Interviewer: What surface does this minibinder cover on its target, an adenylate kinase from unclassified Caudoviricetes?

The target sequence is: MKIALTGKMRSGKDTVACMLTDDFTFTKVAFSDGIWETIKIVLPECLEAGVKPRGALIDVGQALREKFPTVWIDYTDREIRVLGDENVIITDCRQINEYEYLKKAGFTIVKVEALEHIRKERMKEKGEIIPDELFNNVTERTVDMLKADYIIHNNSTYHNLLGEVKDFYKWYFLHHTPDIKYMKLLKERGLYADREVHDS

The starting binder is: MTPLLRQFIAELEELGREYTADGDYSFEQRKRLQKAMERLQGRFAAEVSSEEERRQLVSILVDGSQEILRAAYRKAQ

Predicted complex (target, then binder):
């Protein structure tokens, strides 16, 4: 299963990602992984335990992307290929070319959605003071432009959100296994064997 | 519950026992167990005889796999 999560600020996207990694054993992969490895190898002085090197991530990411527009996507694609049939989750899709890659690579796009007033309440509860212009910035508007295959709603409790994640998981398997009519067609054409006698 | 679904539950539980028999509760072993359960569901999906049975098979995978993984983690504590 290959899943990409999208969602606006304080929609609960990170909570859903943790549920998938912890309860359903997904491996998290990021388009930024190649940038992190580049910093680790050539700029290790920018790394401090527990501190995200945001400036270095931006500078390295942009510098190579200007010359090689798909470099970080290509790095991530190679990572995913090494994982084989593992369940994979990506949560940092921010650009249209990343979205187009995810569609081509067979990722299911899942949007985590919460009502605007609930997201604002969550920001306030965490002591986050975010001006309206940042709340509706270009990154947040980009989320609206990405078409999702499924929407998880996070307007209630943590327990209810886990139920929403389970419902997505059930939907996924129902959409990626043939229905009974299609299975009968495959068997009729000799493309899918019947298991009526497997211990003969 | 149908005989097919009862067999699926029994085989899911056997997978849980098999993958934890040596006391390996690592994240890597959990990944292998989760993939094994998903592959088992795929095999049983070819044998279902109704849309209701197909939906129940998926529900059993999702709820049963979470219970098996949770039980294995609790024993590791």
């Amino acid at each position: 299963m290959k899943i990409a999560l999208t969602g606006k600020m304080r929609s609960g996207k990170d909570t859903v990602a943790c549920m998938l990694t912890d309860d359903f054993t997904f491996t998290k992969v990021a388009f930024s992984d190649g940038i992190w490895e580049t910093i680790k190898i050539v700029l290790p002085e920018c790394l401090e335990a527990g501190v995200k090197p945001r400036g270095a991530l931006i500078d390295v990411g942009q510098a190579l992307r200007e010359k090689f527009p798909t470099v970080w996507i290509d790095y991530t694609d190679r990572e995913i290929r090494v994982l084989g049939d593992e369940n994979v989750i990506i949560t940092d899709c921010r650009q249209i070319n990343e979205y187009e890659y995810l569609k081509k690579a067979g990722f299911t796009i899942v949007k985590v959605e919460a009502l605007e007033h609930i997201r604002k309440e969550r920001m306030k509860e965490k002591g986050e003071i975010i001006p309206d212009e940042l709340f509706n910035n270009v990154t947040e508007r980009t989320v609206d432009m990405l078409k999702a295959d499924y929407i998880i709603h996070n307007n209630s409790t943590y327990h209810n959100l886990l139920g929403e994640v389970k419902d997505f998981y059930k939907w996924y398997f129902l959409h990626h296994t043939p229905d009974i009519k299609y299975m009968k067609l495959l068997k009729e054409r000799g493309l899918y064997a019947d298991r009526e006698v497997h211990d003969s | 519950m149908t005989p097919l679904l009862r067999q699926f539950i029994a085989e899911l539980e056997e997978l849980g026992r098999e993958y934890t028999a040596d006391g390996d509760y690592s994240f890597e072993q959990r990944k292998r167990l989760q993939k094994a359960m998903e592959r088992l569901q795929g095999r049983f999906a070819a044998e279902v005889s109704s849309e209701e049975e197909r939906r129940q098979l998926v529900s059993i995978l999702v709820d049963g796999s979470q219970e098996i993984l949770r039980a294995a983690y609790r024993k590791a504590q």

Designer: It covers a patch built around target F24, Y169, F173, L174 and I180, edged by acidic D22, D23, D85 and E86 and basic K166 and K170. The binder meets it with its second and third helices. All structures and effects on binding here are computed and would need confirming by experiment.

Interviewer: The starting binder is the current lead, and changes always refer to binder residues. What comes of R30→H, K31→L, Q34→K and Q66→W?

Designer: This step is expected to reduce affinity sharply. In the lead, R30, Q34 and Q66 hydrogen-bond to target D22, Y169 and K166 respectively, and K31 forms a salt bridge with target E86. The variant has no reliable placement, so the loss of these polar links is only a possible cause.

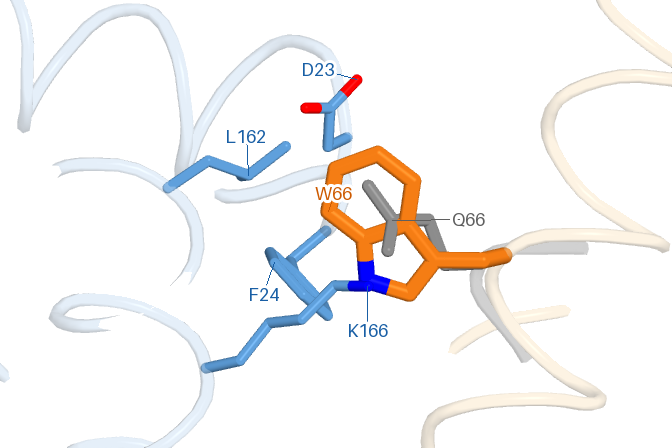
Q66→W overlaid on the earlier pose near target F24 and K166, with the old side chain gray, the new one orange and target residues blue. Only one of the repeated predictions is pictured each time, with dashes for its possible hydrogen bonds; the text follows the consensus of the predictions, so the two can differ.

Interviewer: What about A45→L, E51→A and V58→A?

Designer: A large reduction in affinity is predicted. In the third helix, E51 bonds to the backbone of target I180, and V58 rests against target K170, F173 and L174, while A45 only grazes the target. Alanines would offer less contact, though the new pose is too uncertain to check.

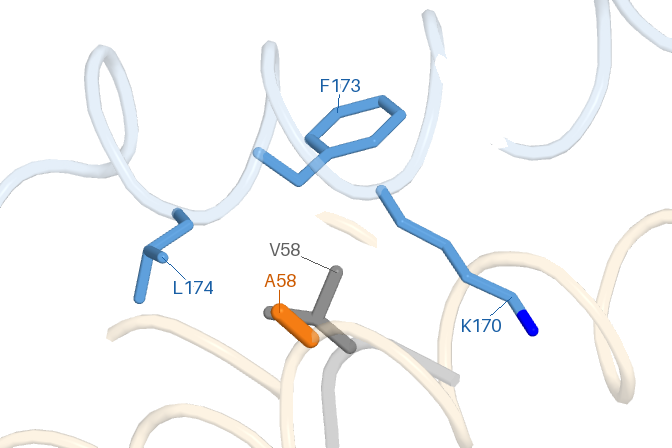
V58→A beside target K170, F173 and L174.

Interviewer: And K31→Q, A46→G and D63→I?

Designer: Expected affinity falls steeply, and no dependable pose emerges. Neutral replacements cannot keep the salt bridges from K31 to target E86 or from D63 to target K166 and K170. Glycine may also loosen the second helix.

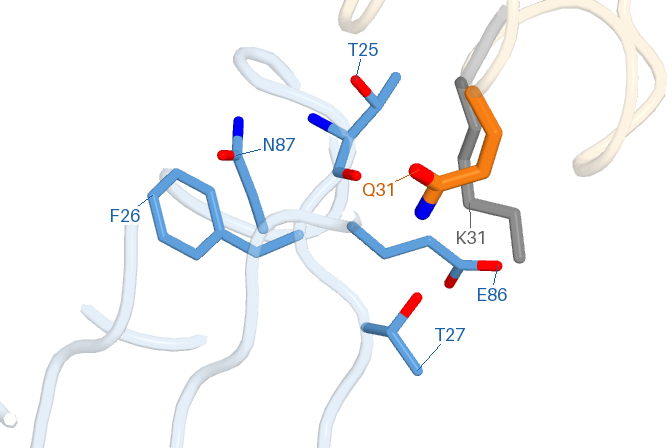
K31→Q overlaid on the earlier pose near target T25, E86 and N87.

Interviewer: How do Q34→H, S49→P and D63→T fare?

Designer: They are expected to reduce affinity greatly. D63 again loses its charge, histidine may not reproduce Q34's bond to target Y169, and proline constrains the loop between the contacting helices. With the placement unresolved, I cannot separate these possibilities.

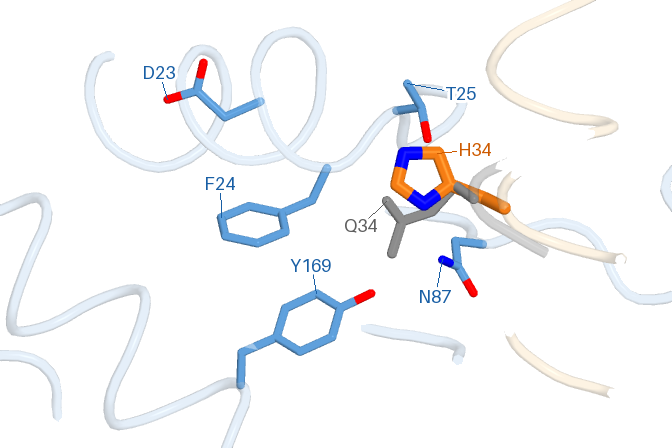
Q34→H overlaid on the earlier pose near target T25, N87 and Y169.

Interviewer: What happens with Q34→W, S49→V and E51→I?

Designer: Predicted affinity drops a long way. W34 keeps a hydrogen bond to target Y169 and adds contact with target F24, but I51 loses hold of target I180, and V49 only skims the surface. The binder shifts and Q66's bond to target K166 disappears, perhaps because the bulky tryptophan needs room.

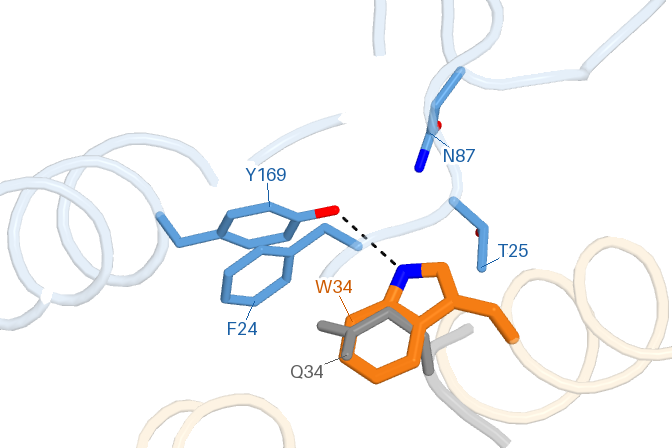
Q34→W among target F24, T25, N87 and Y169.

Interviewer: And K31→V, E51→I and L69→I?

Designer: These are expected to enhance affinity, and the variant becomes the current lead. V31 gives up the salt bridge but lies against target T25 and E86, and Q34 gains a bond to target T25. I51 has no lasting contact, yet removing glutamate may ease repulsion from target D179. Position 69 stays only lightly engaged. No single change can take the credit.

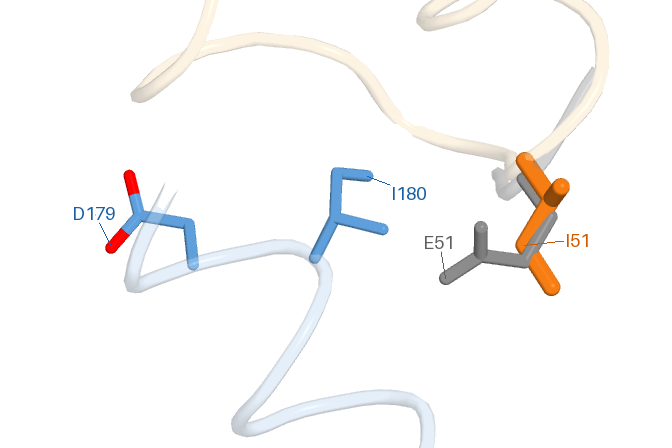
E51→I beside target D179 and I180.

Interviewer: What do V31→K, A46→K and I51→E do to that lead?

Designer: Affinity is predicted to rise, so all three carry forward. K31 recovers its salt bridge to target E86, E51 its bond to target I180, and K46 bonds through its backbone to target K187. Two changes simply undo the previous step, so the contacts do not neatly explain both gains. This lead differs from the start only by A46→K and L69→I.

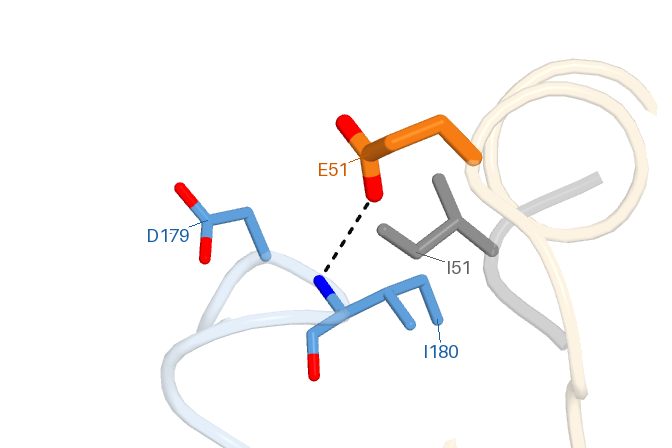
I51→E beside target D179 and I180.

Interviewer: How about K46→E, E47→M, L61→K and R70→E?

Designer: That combination is expected to reduce affinity heavily, with no trustworthy pose. R70 had formed a salt bridge with target D23, which glutamate would tend to repel. L61 had leaned on target F173, an unwelcoming neighbor for lysine's charge. Either could contribute, as could the other two changes.

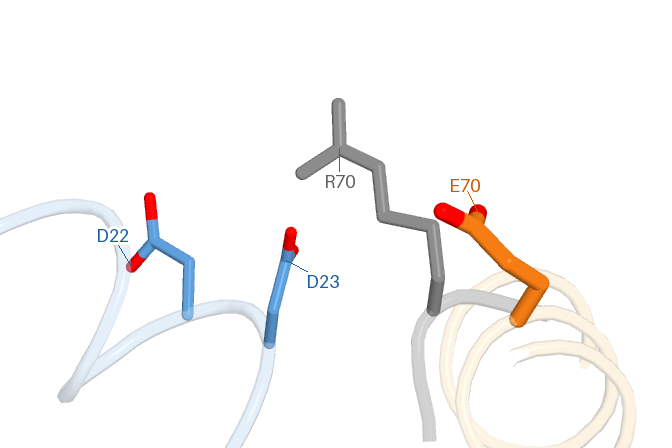
R70→E overlaid on the earlier pose near target D22 and D23.

Interviewer: What follows from M37→I, S59→A, L61→F and I69→L?

Designer: Enhanced affinity is expected, making this the current lead. F61 reaches target Y169 as well as F173, A59 settles against target K170, and the restored L69 moves from target D23 and T25 onto F24. Position 37 makes no stable target contact before or after. Fuller nonpolar coverage of the aromatic patch plausibly helps, although the changes are not tested separately.

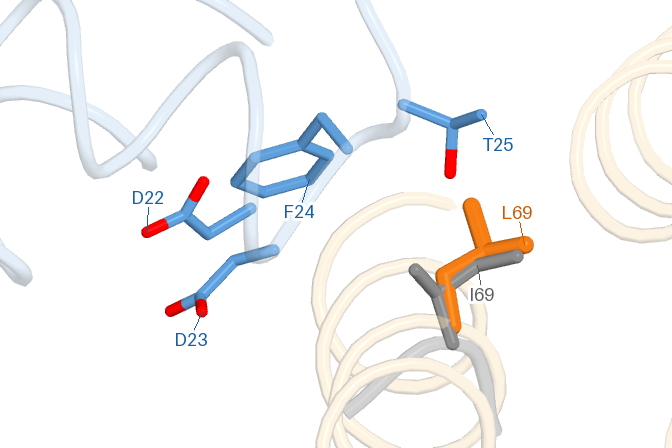
I69→L beside target D22, D23, F24 and T25.

Interviewer: What about E51→Q, R54→K and Y73→F?

Designer: Despite the similar side chains, these are expected to reduce affinity substantially. R54 had hydrogen-bonded to the backbone of target L174, T177 and P178, whereas lysine keeps only the T177 backbone bond. Q51 loses the bond to target I180, and F73 lacks the hydroxyl that reached target D22. Anchoring may thus weaken at both ends of the third helix.

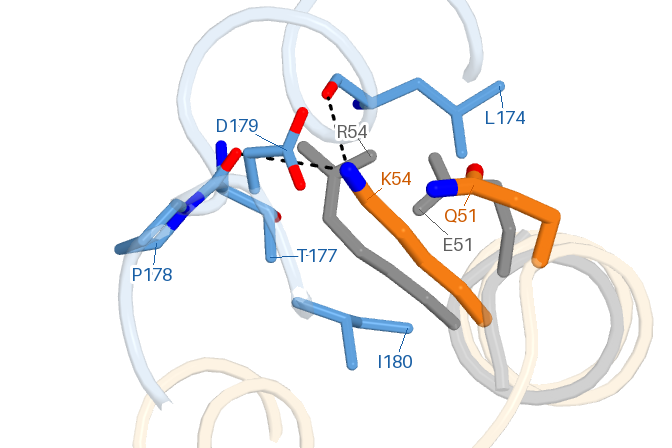
R54→K and E51→Q near target L174, T177, P178 and I180.

Interviewer: And R54→F, R70→S and Y73→R?

Designer: Expected affinity is essentially unchanged, so the lead stays. F54 trades arginine's hydrogen bonds for contact with target L174, T177, I180 and M183. S70 still touches target D23, and R73 replaces tyrosine's hydrogen bond with a salt bridge to target D22. Gains and losses may balance.

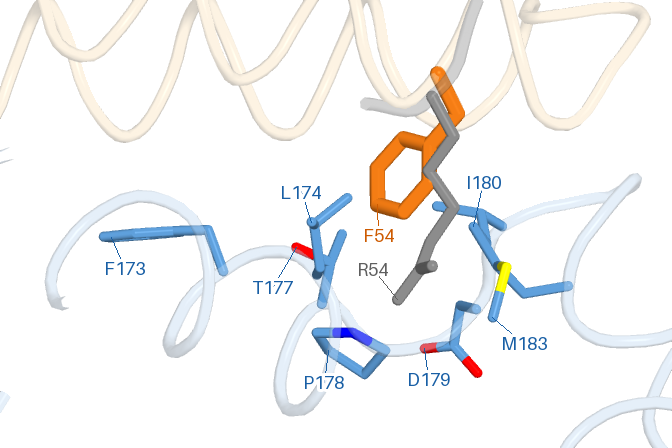
R54→F among target L174, T177, I180 and M183.

Interviewer: How do F27→V, K31→E and K35→W turn out?

Designer: A steep fall in affinity is predicted, and the binder's position becomes uncertain. F27 had covered target T25 and T27, while K31 and K35 engaged target D85, E86 and N87. Removing both positive charges and adding a negative one probably suits that acidic loop poorly.

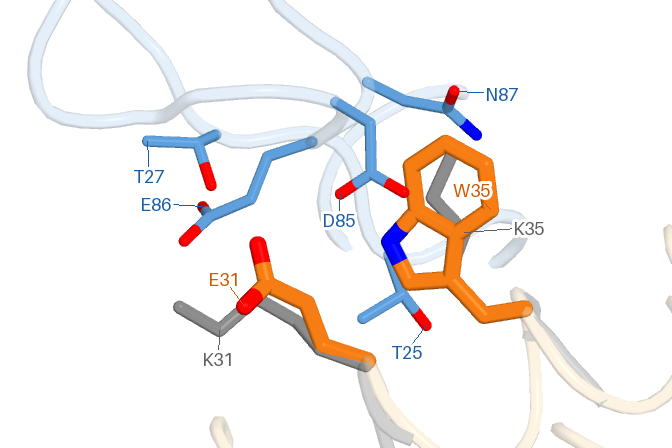
K35→W and K31→E overlaid on the earlier pose near target D85, E86 and N87.

Interviewer: What is the result of Q34→G, R54→F, A59→D and Q66→A?

Designer: They are expected to reduce affinity by a wide margin. The pose shifts, G34 loses the bond to target N87, A66 loses the one to target D23, and F54 retains only target L174. D59 turns alanine's contact with target K170 into a salt bridge, but that apparently cannot compensate.

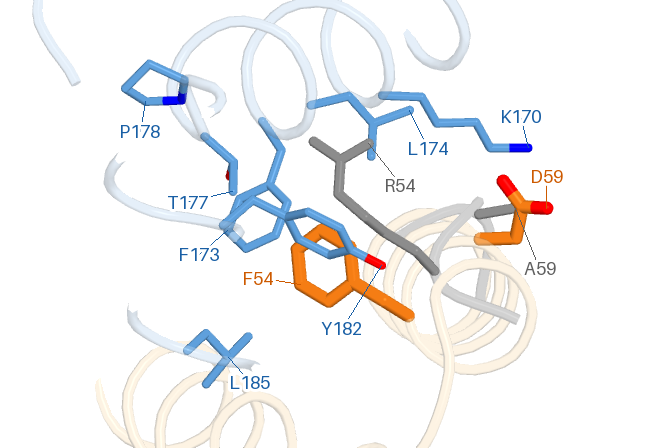
R54→F and A59→D near target K170, F173, L174 and T177.

Interviewer: And F27→A, K35→F and R55→A?

Designer: Modelled affinity is much lower. A27 no longer reaches target T25 and T27, and A55 only brushes target L174, where arginine had rested. F35 still touches target D85 but cannot donate lysine's hydrogen bonds to D85 and N87. The interface seems to thin in several places.

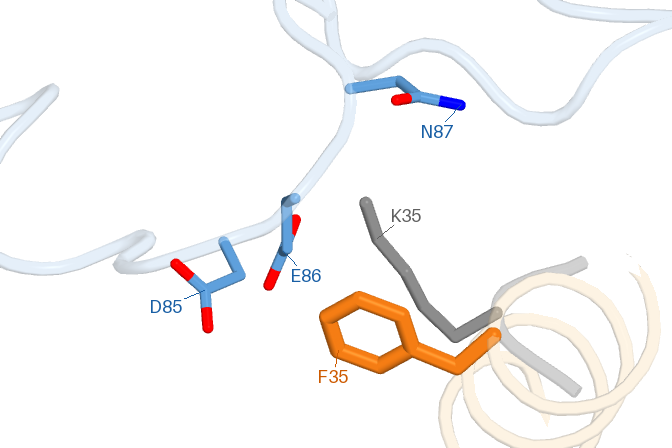
K35→F beside target D85, E86 and N87.

Interviewer: What about F44→K, R54→F and A59→D?

Designer: Here the expected reduction in affinity is large, and no pose is credible. F44 had no persistent target contact, so lysine might instead disturb the binder's own fold. R54→F was tolerated alongside different changes, which casts suspicion on F44→K or A59→D without isolating either.

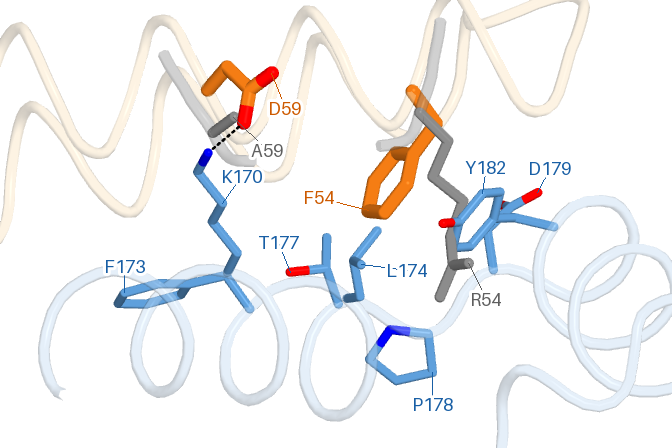
R54→F and A59→D near target K170, L174, T177 and D179.

Interviewer: How do V62→I, L69→F and Y73→F compare?

Designer: This set is expected to reduce affinity considerably. I62 keeps valine's neighbors, target F24, K166, Y169 and K170. However, F69 leaves target F24 and F73 loses target D22, while A59 comes away from target K170. The larger side chains at 62 and 69 may spoil a close fit.

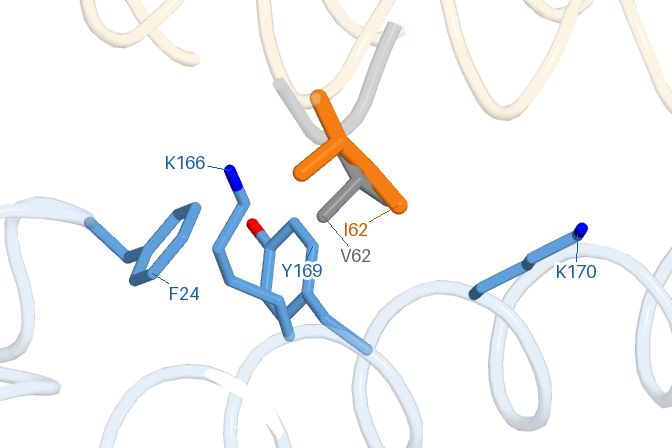
V62→I among target F24, K166, Y169 and K170.

Interviewer: And E38→K, S50→D and D63→K?

Designer: Affinity is predicted to fall sharply. E38 had bonded to target N87 and lain against target F173, and D63 had paired with target K166, which lysine would likely repel. D50 adds charge to a loop that only grazes target I180. The variant's placement is too doubtful to confirm any explanation.

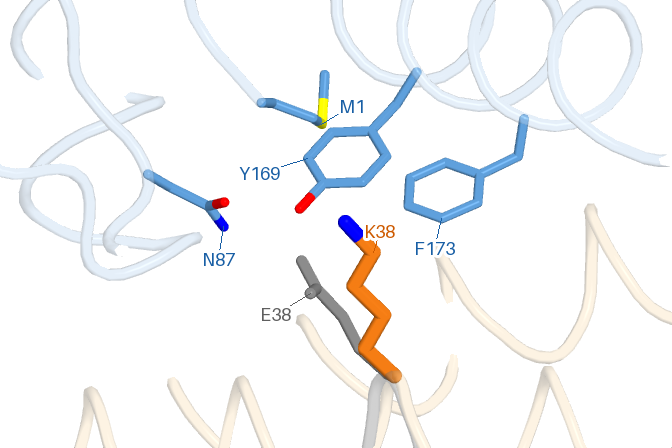
E38→K overlaid on the earlier pose near target N87, Y169 and F173.

Interviewer: What do S50→L, V58→A and V62→L bring?

Designer: A major reduction in affinity is expected, again without a settled pose. The two valines sit against the target helix carrying Y169, K170 and F173. Shrinking one and enlarging the other may upset that fit, though the loop change could also matter.

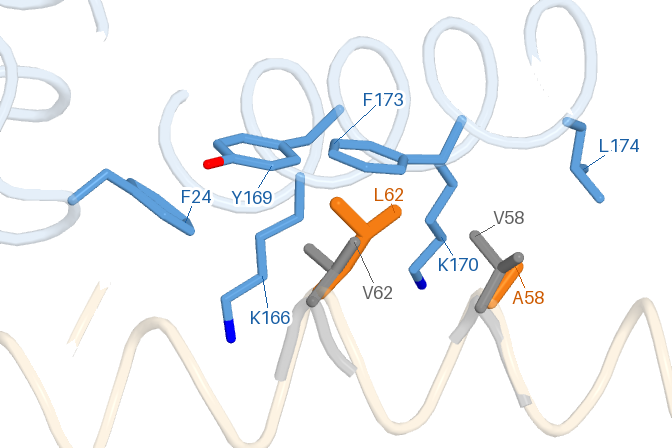
V62→L and V58→A overlaid on the earlier pose near target F24, Y169, K170 and F173.

Interviewer: Which design comes out best overall?

Designer: The lead from the step that introduced F61. It differs from the start by M37→I, A46→K, S59→A and L61→F, with a confidently modelled interface and much higher predicted affinity.

Its sequence is: MTPLLRQFIAELEELGREYTADGDYSFEQRKRLQKAIERLQGRFAKEVSSEEERRQLVAIFVDGSQEILRAAYRKAQ

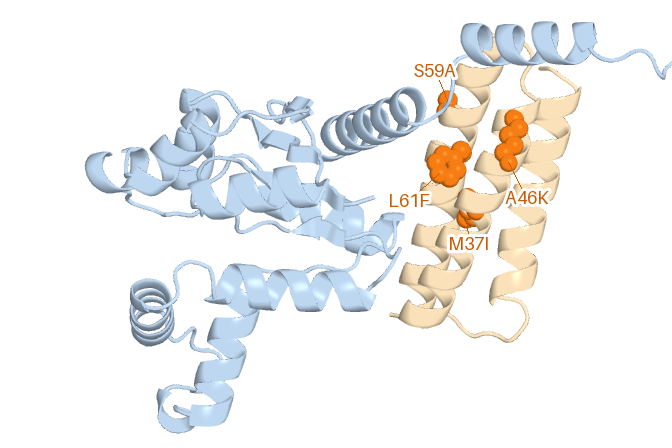
The final complex, with the target pale blue, the binder pale orange and side chains that differ from the start as orange spheres.

Interviewer: So what does this target want from a binder?

Designer: The predictions favor a closely fitted nonpolar face, with binder V58, A59, F61, V62 and L69 covering target F24, Y169, K170, F173 and L174, and binder F27 over target T25 and T27. Around it they favor complementary polar groups: binder K31 and K35 at the acidic target loop, Q34 and E38 toward target N87, D63 opposite target K166, and Q66 beside target D23.

There appears to be some freedom. Binder position 54 can use arginine's hydrogen bonds or, in one combination, phenylalanine's broad contact. Position 73 can meet target D22 with tyrosine or arginine, and positions 31 and 51 can be nonpolar in some settings.

The predictions disfavor designs that reverse charges at 31, 38, 63 or 70, remove D63's charge, replace Q34, resize the central valines, or put aromatics at 35 or phenylalanine at 73. Since every step combines changes, these are patterns across combinations rather than isolated effects of single residues.